The site on this DUF4325 domain-containing protein poses a problem of mixed chemistry. Much of it is loop, with small aliphatic side chains lying among serines, acidic residues and exposed backbone groups. A binder has to cover the nonpolar parts while compensating the polar ones for the water they lose.

The target sequence is: MMKKIELDFDRYDRTLISLSGRKFGEKTYNDQVAPYIEKQEKVTLVFPDKIEVVASSFVQGLFYKELEEIGLNSVKSKFTIESKVNGFAQNFWGSLD

The starting binder, a helical miniprotein of 77 residues, is: MTERETAEDLYNRKRKNLVYIHGLFARHEAAGDKDKQQQVKIVIADMLRKAFGPALTEAQVVRIVDVVLEVVKEKES

Structure prediction before any mutation:
Amino acid sequence: MMKKIELDFDRYDRTLISLSGRKFGEKTYNDQVAPYIEKQEKVTLVFPDKIEVVASSFVQGLFYKELEEIGLNSVKSKFTIESKVNGFAQNFWGSLD
Amino acid sequence: MTERETAEDLYNRKRKNLVYIHGLFARHEAAGDKDKQQQVKIVIADMLRKAFGPALTEAQVVRIVDVVLEVVKEKES
């Protein structure tokens, strides 16, 4: 069963077009992801159209707890990234290369 | 076979990502939006810290970000 979560960054800062910082990633996960998922559940994270790019620090923070628990390969299997911005998902996963 | 990736394939994916990020910078530069330009620079700085962090000071990271953006711009001219 797949869970779809629509992330909201205007609640933090309405001017954001990029996401960076380990603490910001951890906060996003704790606020908007962790409360709504189960351990064995596949998850789709939907990013708003205004978010154009992410830094590696943000992604590492976002997935810190998941990476610690199940490892990189399982995280890539468990989570799907969706965005209407062409190239965003490739940038997102590329940040973990 | 989706798992098969050559060194050339990896290089092209990384180059494509840098072109994507530079394109974002160029659009915000053309719009005169200093805040969004800075937000894109922060992402480039983060890429450099991941790749070379222990070897670079913060001042060197900032300088290299500017050089990267200028060099890519020159190539497009």
């Amino acid at each position: 069963m797949m869970k779809k979560i629509e992330l909201d960054f205007d609640r933090y800062d309405r001017t954001l077009i990029s996401l960076s910082g380990r603490k910001f990633g951890e906060k996003t996960y704790n606020d908007q992801v962790a409360p709504y998922i189960e351990k064995q559940e596949k998850v789709t994270l939907v990013f708003p159209d205004k978010i154009e790019v992410v830094a590696s620090s943000f992604v590492q923070g976002l997935f810190y707890k998941e990476l610690e628990e199940i490892g990189l390969n399982s995280v890539k299997s468990k989570f799907t990234i969706e965005s209407k911005v062409n190239g965003f998902a490739q940038n997102f996963w590329g940040s973990l290369d | 076979m989706t798992e098969r990736e050559t060194a050339e394939d990896l290089y092209n994916r990384k180059r494509k990502n840098l072109v994507y990020i530079h394109g974002l910078f160029a659009r915000h530069e053309a719009a005169g939006d200093k805040d969004k330009q800075q937000q894109v620079k922060i992402v480039i700085a983060d890429m450099l810290r991941k790749a070379f962090g222990p070897a670079l000071t913060e001042a060197q990271v900032v300088r290299i970000v500017d050089v990267v953006l200028e060099v890519v711009k020159e190539k497009e001219s």

All structures and binding effects described here are computed, not measured.

At the start, binder helix 3 lays Gln39 against the target's Thr15 to Ser18 loop, Val43 against target Val53 to Ala55, Asp46 against target Ser56 and Ser57, and Lys50 against the target's C-terminal end. Helix 2 adds Tyr20, Ile21, Leu24 and His28 around target Glu52 and Val53. Mutations are always in the binder, and each mutant is made from and compared with the current lead, initially this starting design.

## Mutant 1: V43F

For V43F, the model expects binding to fall sharply. Binder Val43 sits against target Val53, Val54 and Ala55, and with phenylalanine there the complex cannot be modelled reliably. The likely reading is that this patch has room for a small branched side chain but not a ring.

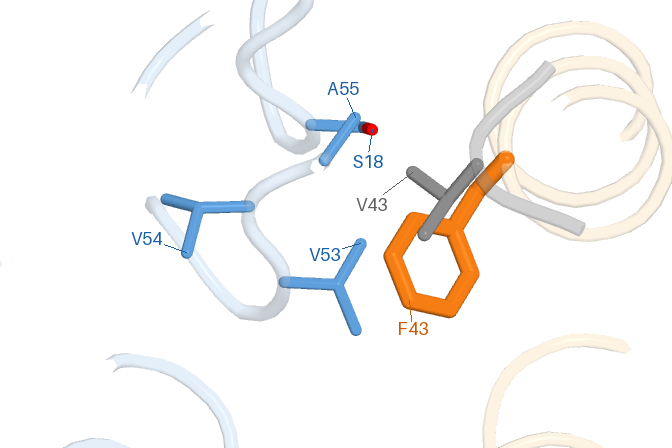
V43F beside target Ser18, Val53, Val54 and Ala55, with the old side chain gray, the new one orange and target residues blue. Dashes in these pictures mark polar contacts in a single prediction; the discussion ignores those that don't recur across predictions.

## Mutant 2: R13K and K50D

The R13K/K50D variant, modelled with the target, is seemingly a weaker binder. Binder Lys13 keeps the arginine's salt bridge to target Asp97. Binder Asp50 gives up the lysine's hydrogen bonds to the backbone of target Ser95 and Asp97, pairing with target Arg22 instead. That may be a poor trade, though neither mutation is tested alone.

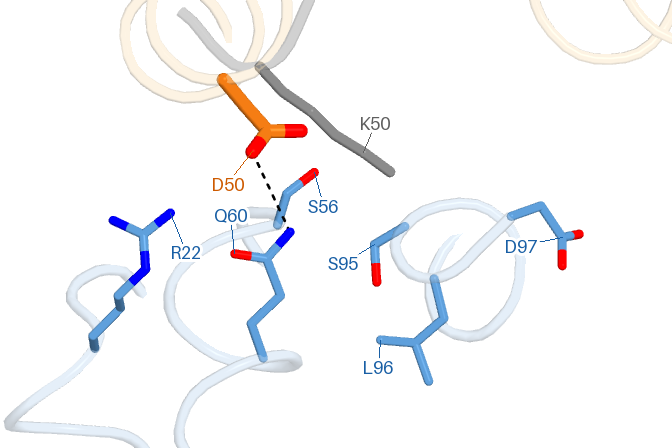
K50D with target Arg22, Ser95 and Asp97.

## Mutant 3: K36R and V43E

With K36R and V43E, predicted binding suffers badly. Binder Lys36 originally leans on target Ile17 and Val43 covers the target's Val53 to Ala55 stretch, but the mutant finds no dependable placement. Burying a carboxylate on that nonpolar patch is a plausible cause, although the arginine could contribute.

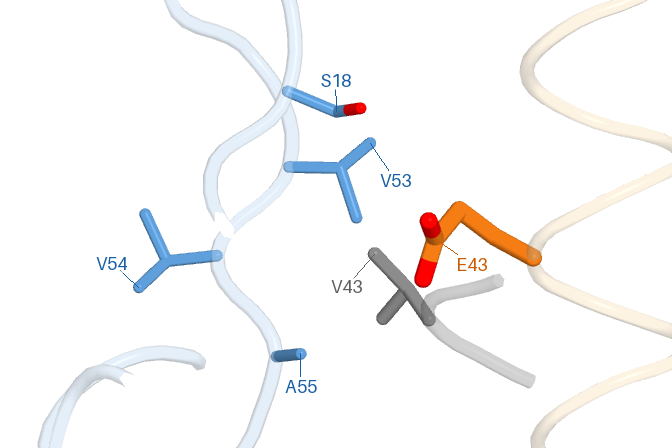
V43E facing target Ser18, Val53, Val54 and Ala55.

## Mutant 4: Y20F and D46F

In our computational screen, Y20F with D46F is predicted to weaken binding greatly. Binder Phe20 still lies against target Val53, Gly87 and Asn91 and adds Val85, but lacks the tyrosine's hydrogen bond to the target Glu52 backbone. Binder Phe46 touches target Ala55 and Ser57 while forfeiting the aspartate's hydrogen bonds to Ser56 and Ser57. Nonpolar contact apparently cannot repay these combined losses.

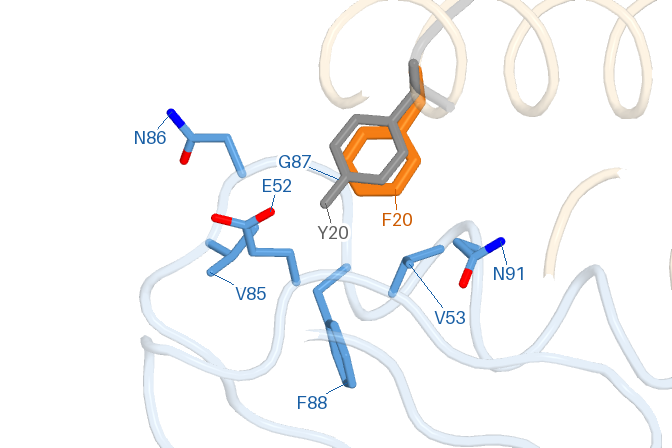
Y20F among target Glu52, Val53, Val85, Gly87 and Asn91.

## Mutant 5: D35S and K36R

For D35S with K36R, the model expects binding to hold. Binder Asp35 only grazes target Thr15, so little is lost when serine lets go. Binder Arg36 rests on target Ile17 as the lysine does, presumably because both offer an aliphatic stem. Neither mutation is kept.

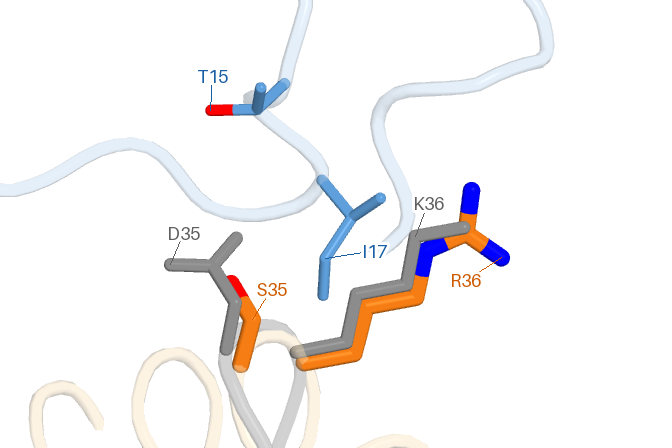
D35S and K36R near target Thr15 and Ile17.

## Mutant 6: L24F and Q39H

Modelled with the target, the L24F/Q39H variant looks like a much weaker binder. In the current lead, Leu24 contacts target Glu52 and Val53, while Gln39 hydrogen-bonds to the backbone of target Thr15, Ile17 and Ser18. Histidine may not reproduce the amide's geometry, and phenylalanine may crowd its neighbours, but no trustworthy complex emerges to show either.

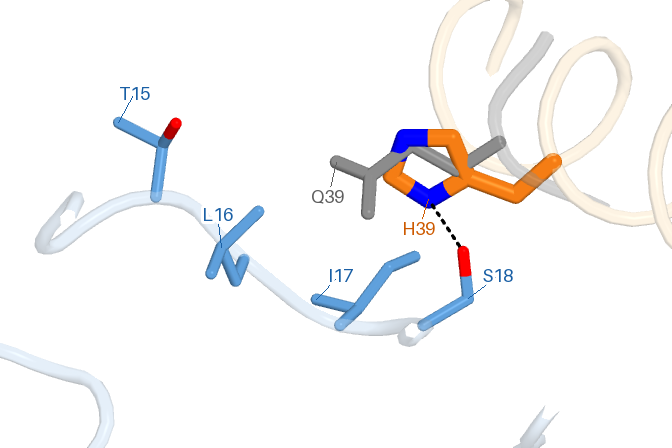
Q39H against the target loop from Thr15 to Ser18.

## Mutant 7: L24Y and K36R

As for L24Y with K36R, computed binding suffers heavily. The docking becomes too uncertain to say what replaces the contacts of binder Leu24 with target Glu52 and Val53, or of binder Lys36 with target Ile17. Since K36R is tolerated alongside D35S, the bulky tyrosine is the likelier cause.

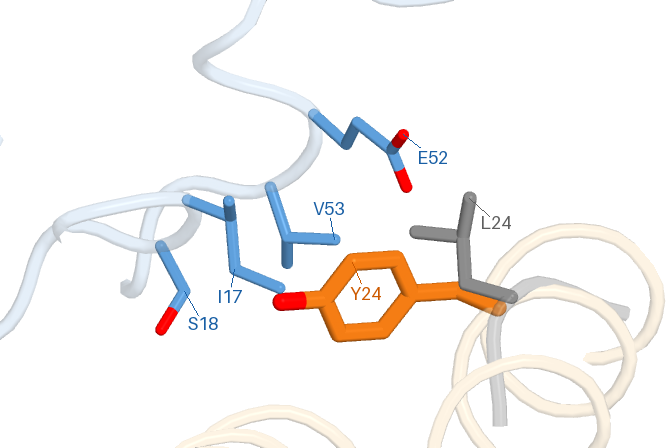
L24Y with target Ile17, Ser18, Glu52 and Val53.

## Mutant 8: L24I

Our screen predicts that L24I strengthens binding. Leucine touches target Glu52 and Val53, whereas isoleucine steadily touches only Glu52, so the contacts do not explain the gain. A compact aliphatic shape may simply fit better here, which would agree with the poor showing of both mutants carrying a ring at this position. The L24I design becomes the current lead.

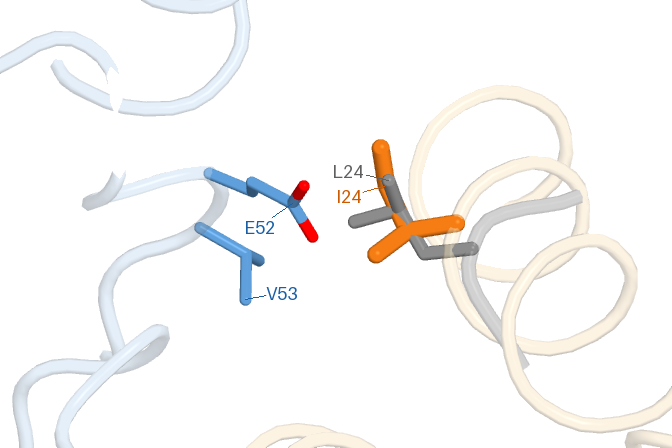
L24I beside target Glu52 and Val53.

## Mutant 9: V62A

For V62A, the model expects binding to stay about level. Position 62 lies on binder helix 4, and neither valine nor alanine makes lasting contact with the target. The current lead stands.

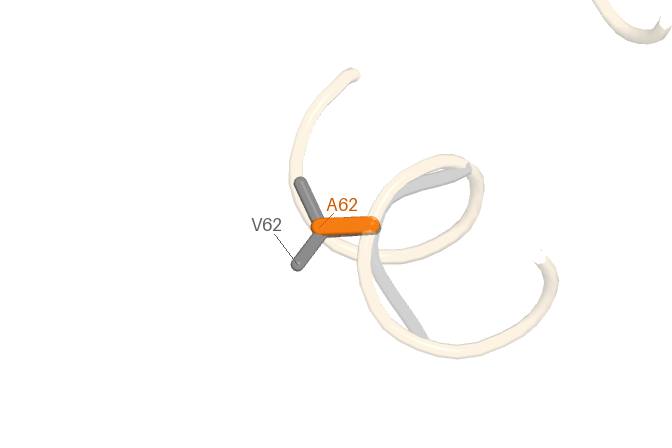
V62A, with no target residue close enough to draw.

## Mutant 10: Y20Q

The modelled Y20Q variant appears to bind more weakly. Binder Tyr20 lies against target Gly87 and Asn91 and hydrogen-bonds to the target Glu52 backbone; glutamine replaces all this with a hydrogen bond to Asn91. Elsewhere, binder Asn17 gains packing against target Asn91, and binder Leu10 leaves target Asp97. A flexible amide seems a poor substitute for a broad ring with a polar tip.

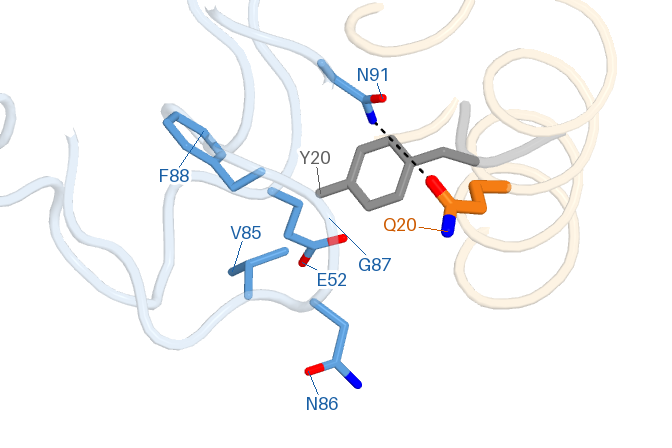
Y20Q among target Glu52, Gly87, Phe88 and Asn91.

## Mutant 11: D46T and K50N

With D46T and K50N, predicted binding suffers severely. Binder Thr46 still touches target Ala55 but loses the hydrogen bonds to the backbone of target Ser56 and Ser57 and to the Ser57 side chain. Those serines begin a helix, where free backbone NH groups typically welcome a carboxylate. Binder Asn50 bonds to target Ser56 instead of the Ser95 and Asp97 backbone, and binder Leu10 parts from target Asp97. Either mutation could account for the drop.

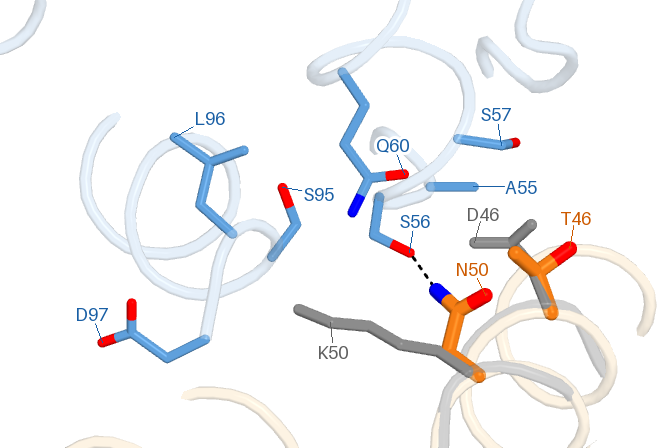
D46T and K50N with target Ala55, Ser56, Ser57, Ser95 and Asp97.

## Mutant 12: M47A

In our screen, M47A is predicted to leave binding essentially unchanged. Although it neighbours Asp46 on binder helix 3, Met47 does not steadily engage the target, and neither does alanine. The mutation is not carried forward.

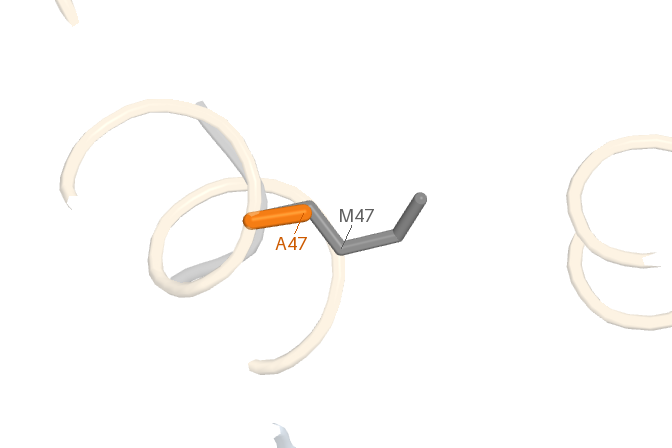
M47A, with no target residue within drawing range.

## Mutant 13: V67I

For V67I, the model expects binding to hold. The extra carbon goes onto binder helix 4, where neither side chain has a persistent target partner. The current lead keeps its valine.

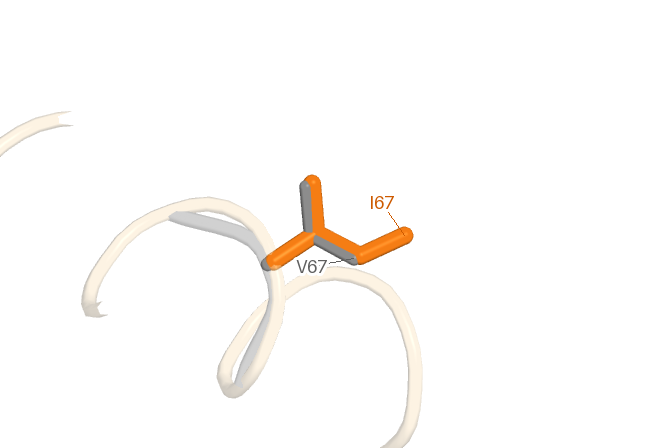
V67I, with no target residue near enough to show.

## Mutant 14: V43W

Modelled with the target, the V43W variant is seemingly a far weaker binder. Valine's fit against target Val53, Val54 and Ala55 gives way to a complex with no reliable arrangement. As with phenylalanine, the natural inference is that a large ring keeps helix 3 from seating.

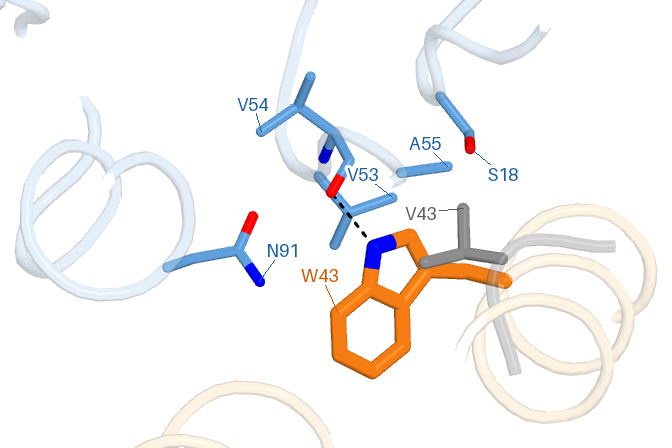
V43W facing target Ser18, Val53, Val54, Ala55 and Asn91.

## Mutant 15: K16A and A30K

In the case of K16A with A30K, computed binding is about the same. The pair in effect moves a positive charge along binder helix 2, between positions that have no stable target contact before or after. Neither mutation is retained.

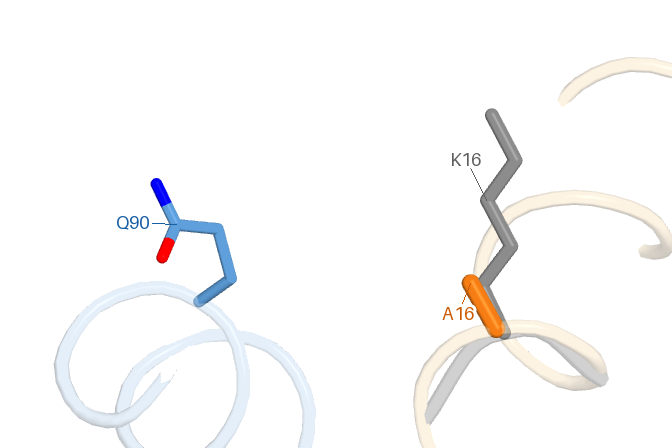
K16A with target Gln90.

## Mutant 16: Q39G and K50Y

Our screen predicts that Q39G with K50Y weakens binding. Binder Gly39 retains a main-chain hydrogen bond to target Ser18, but the glutamine's side-chain network with the Thr15 to Ser18 loop disappears. Binder Tyr50 lies against target Ser56, Gln60 and Asp97 without the lysine's hydrogen bonds to the target backbone, and binder Tyr20 gains packing with target Glu52. Again, added packing seems not to cover lost hydrogen bonds, though the cost cannot be divided between the mutations.

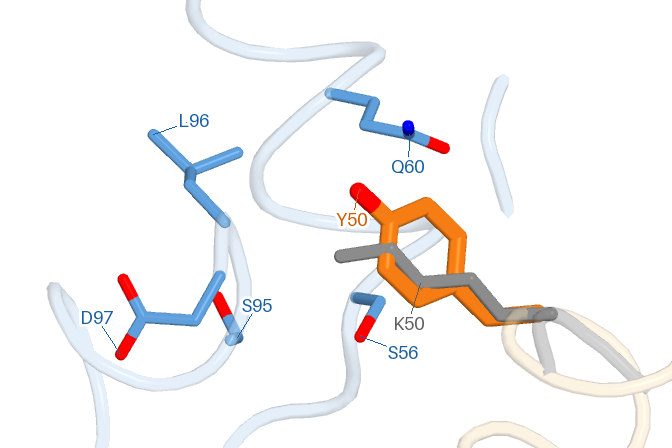
K50Y among target Ser56, Gln60, Ser95 and Asp97.

## Mutant 17: I24N and V43F

For I24N with V43F, the model expects binding to fall steeply. The current lead sets Ile24 against target Glu52 and Val43 against target Val53 to Ala55, whereas the mutant cannot be placed convincingly. V43F alone is similarly damaging in the starting design, so we learn little about the asparagine.

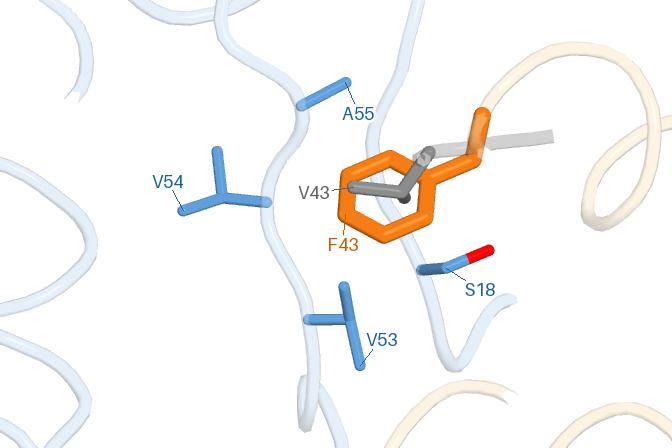
V43F with target Ser18, Val53, Val54 and Ala55.

## Mutant 18: N17Q and V61I

The modelled N17Q/V61I variant is seemingly no different as a binder. Binder Asn17 hydrogen-bonds to target Asn91, while the longer glutamine merely brushes Asn91, Gly94 and Ser95. Binder position 61 stays out of the interface, Ile24 picks up target Val53, and Leu10 loses target Asp97. The asparagine's bond appears dispensable, or else compensated. The current lead is unchanged.

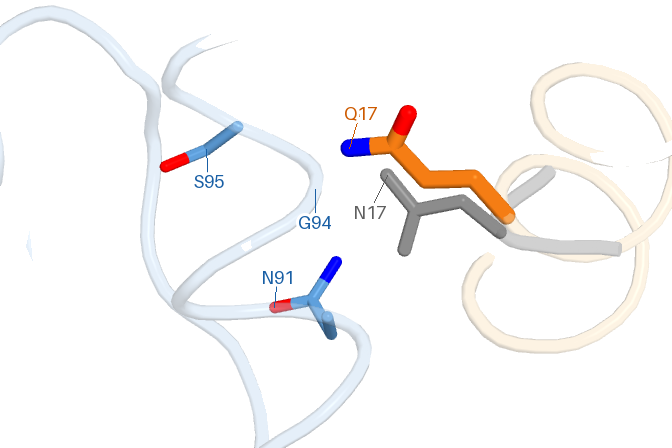
N17Q near target Asn91, Gly94 and Ser95.

## Mutant 19: T6A and V62A

With T6A and V62A, predicted binding improves greatly. Neither position, on binder helices 1 and 4 respectively, holds a target contact before or after. The changes lie elsewhere: binder Asn17 trades its hydrogen bond to target Asn91 for contact with Gly94, binder Lys50 gains a bond to target Ser56, and binder Leu10 and Arg13 both release target Asp97.

V62A alone is neutral, which points to T6A or the combination. Alanine favors helices more than threonine does and might alter how the bundle settles, but the contacts do not explain so large a gain. Both mutations are kept.

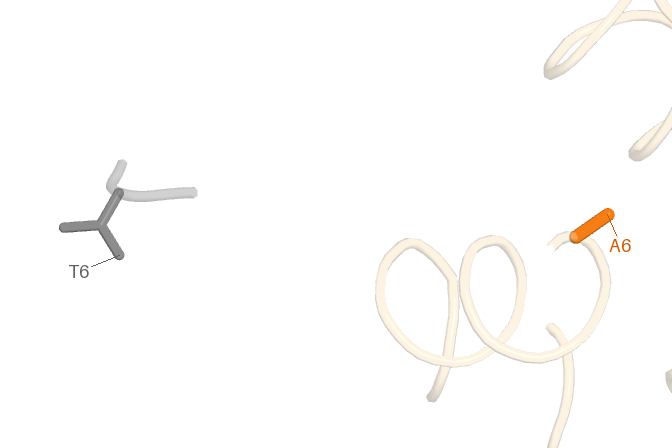
T6A, with the old binder laid onto the new pose and no target residue close enough to draw.

## The resulting design

The best design overall carries T6A, L24I and V62A: MTEREAAEDLYNRKRKNLVYIHGIFARHEAAGDKDKQQQVKIVIADMLRKAFGPALTEAQVARIVDVVLEVVKEKES

It is predicted to bind far better than the starting design, and its interface is modelled with confidence. The central contacts persist, joined by a hydrogen bond from binder Lys14 to the target Gly94 backbone and a salt bridge from binder Arg27 to target Glu52.

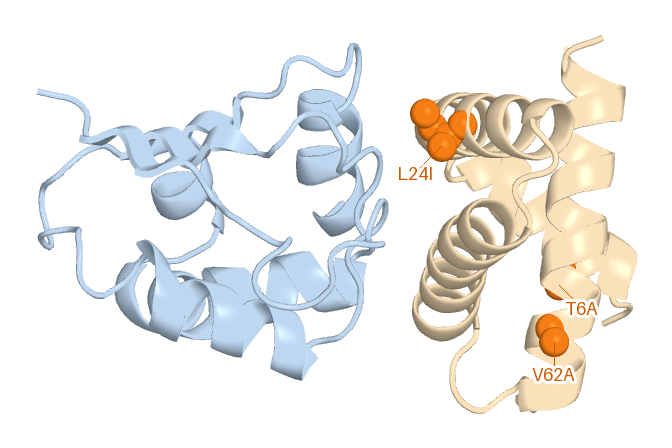
The whole final complex, with the target pale blue, the binder pale orange and the side chains changed by T6A, L24I and V62A as orange spheres.

## What this target wants

The predictions favor a small nonpolar centre flanked by side chains that hydrogen-bond to the target's backbone. On binder helix 3, that means valine at 43 against target Val53 to Ala55, glutamine at 39 for the target's Thr15 to Ser18 loop, aspartate at 46 for target Ser56 and Ser57, and lysine at 50 for target Ser95. The case for these polar residues rests on paired mutations. On binder helix 2, the predictions favor tyrosine at 20, supplying both a ring and a hydrogen bond, and isoleucine at 24 beside target Glu52.

They disfavor aromatic bulk at 43, probably also a negative charge there or a ring at 24, and exchanges that give up hydrogen bonds to the target backbone for packing alone. Positions outside the interface are mostly indifferent, yet deserve attention, since alanines at 6 and 62 together bring the largest predicted gain.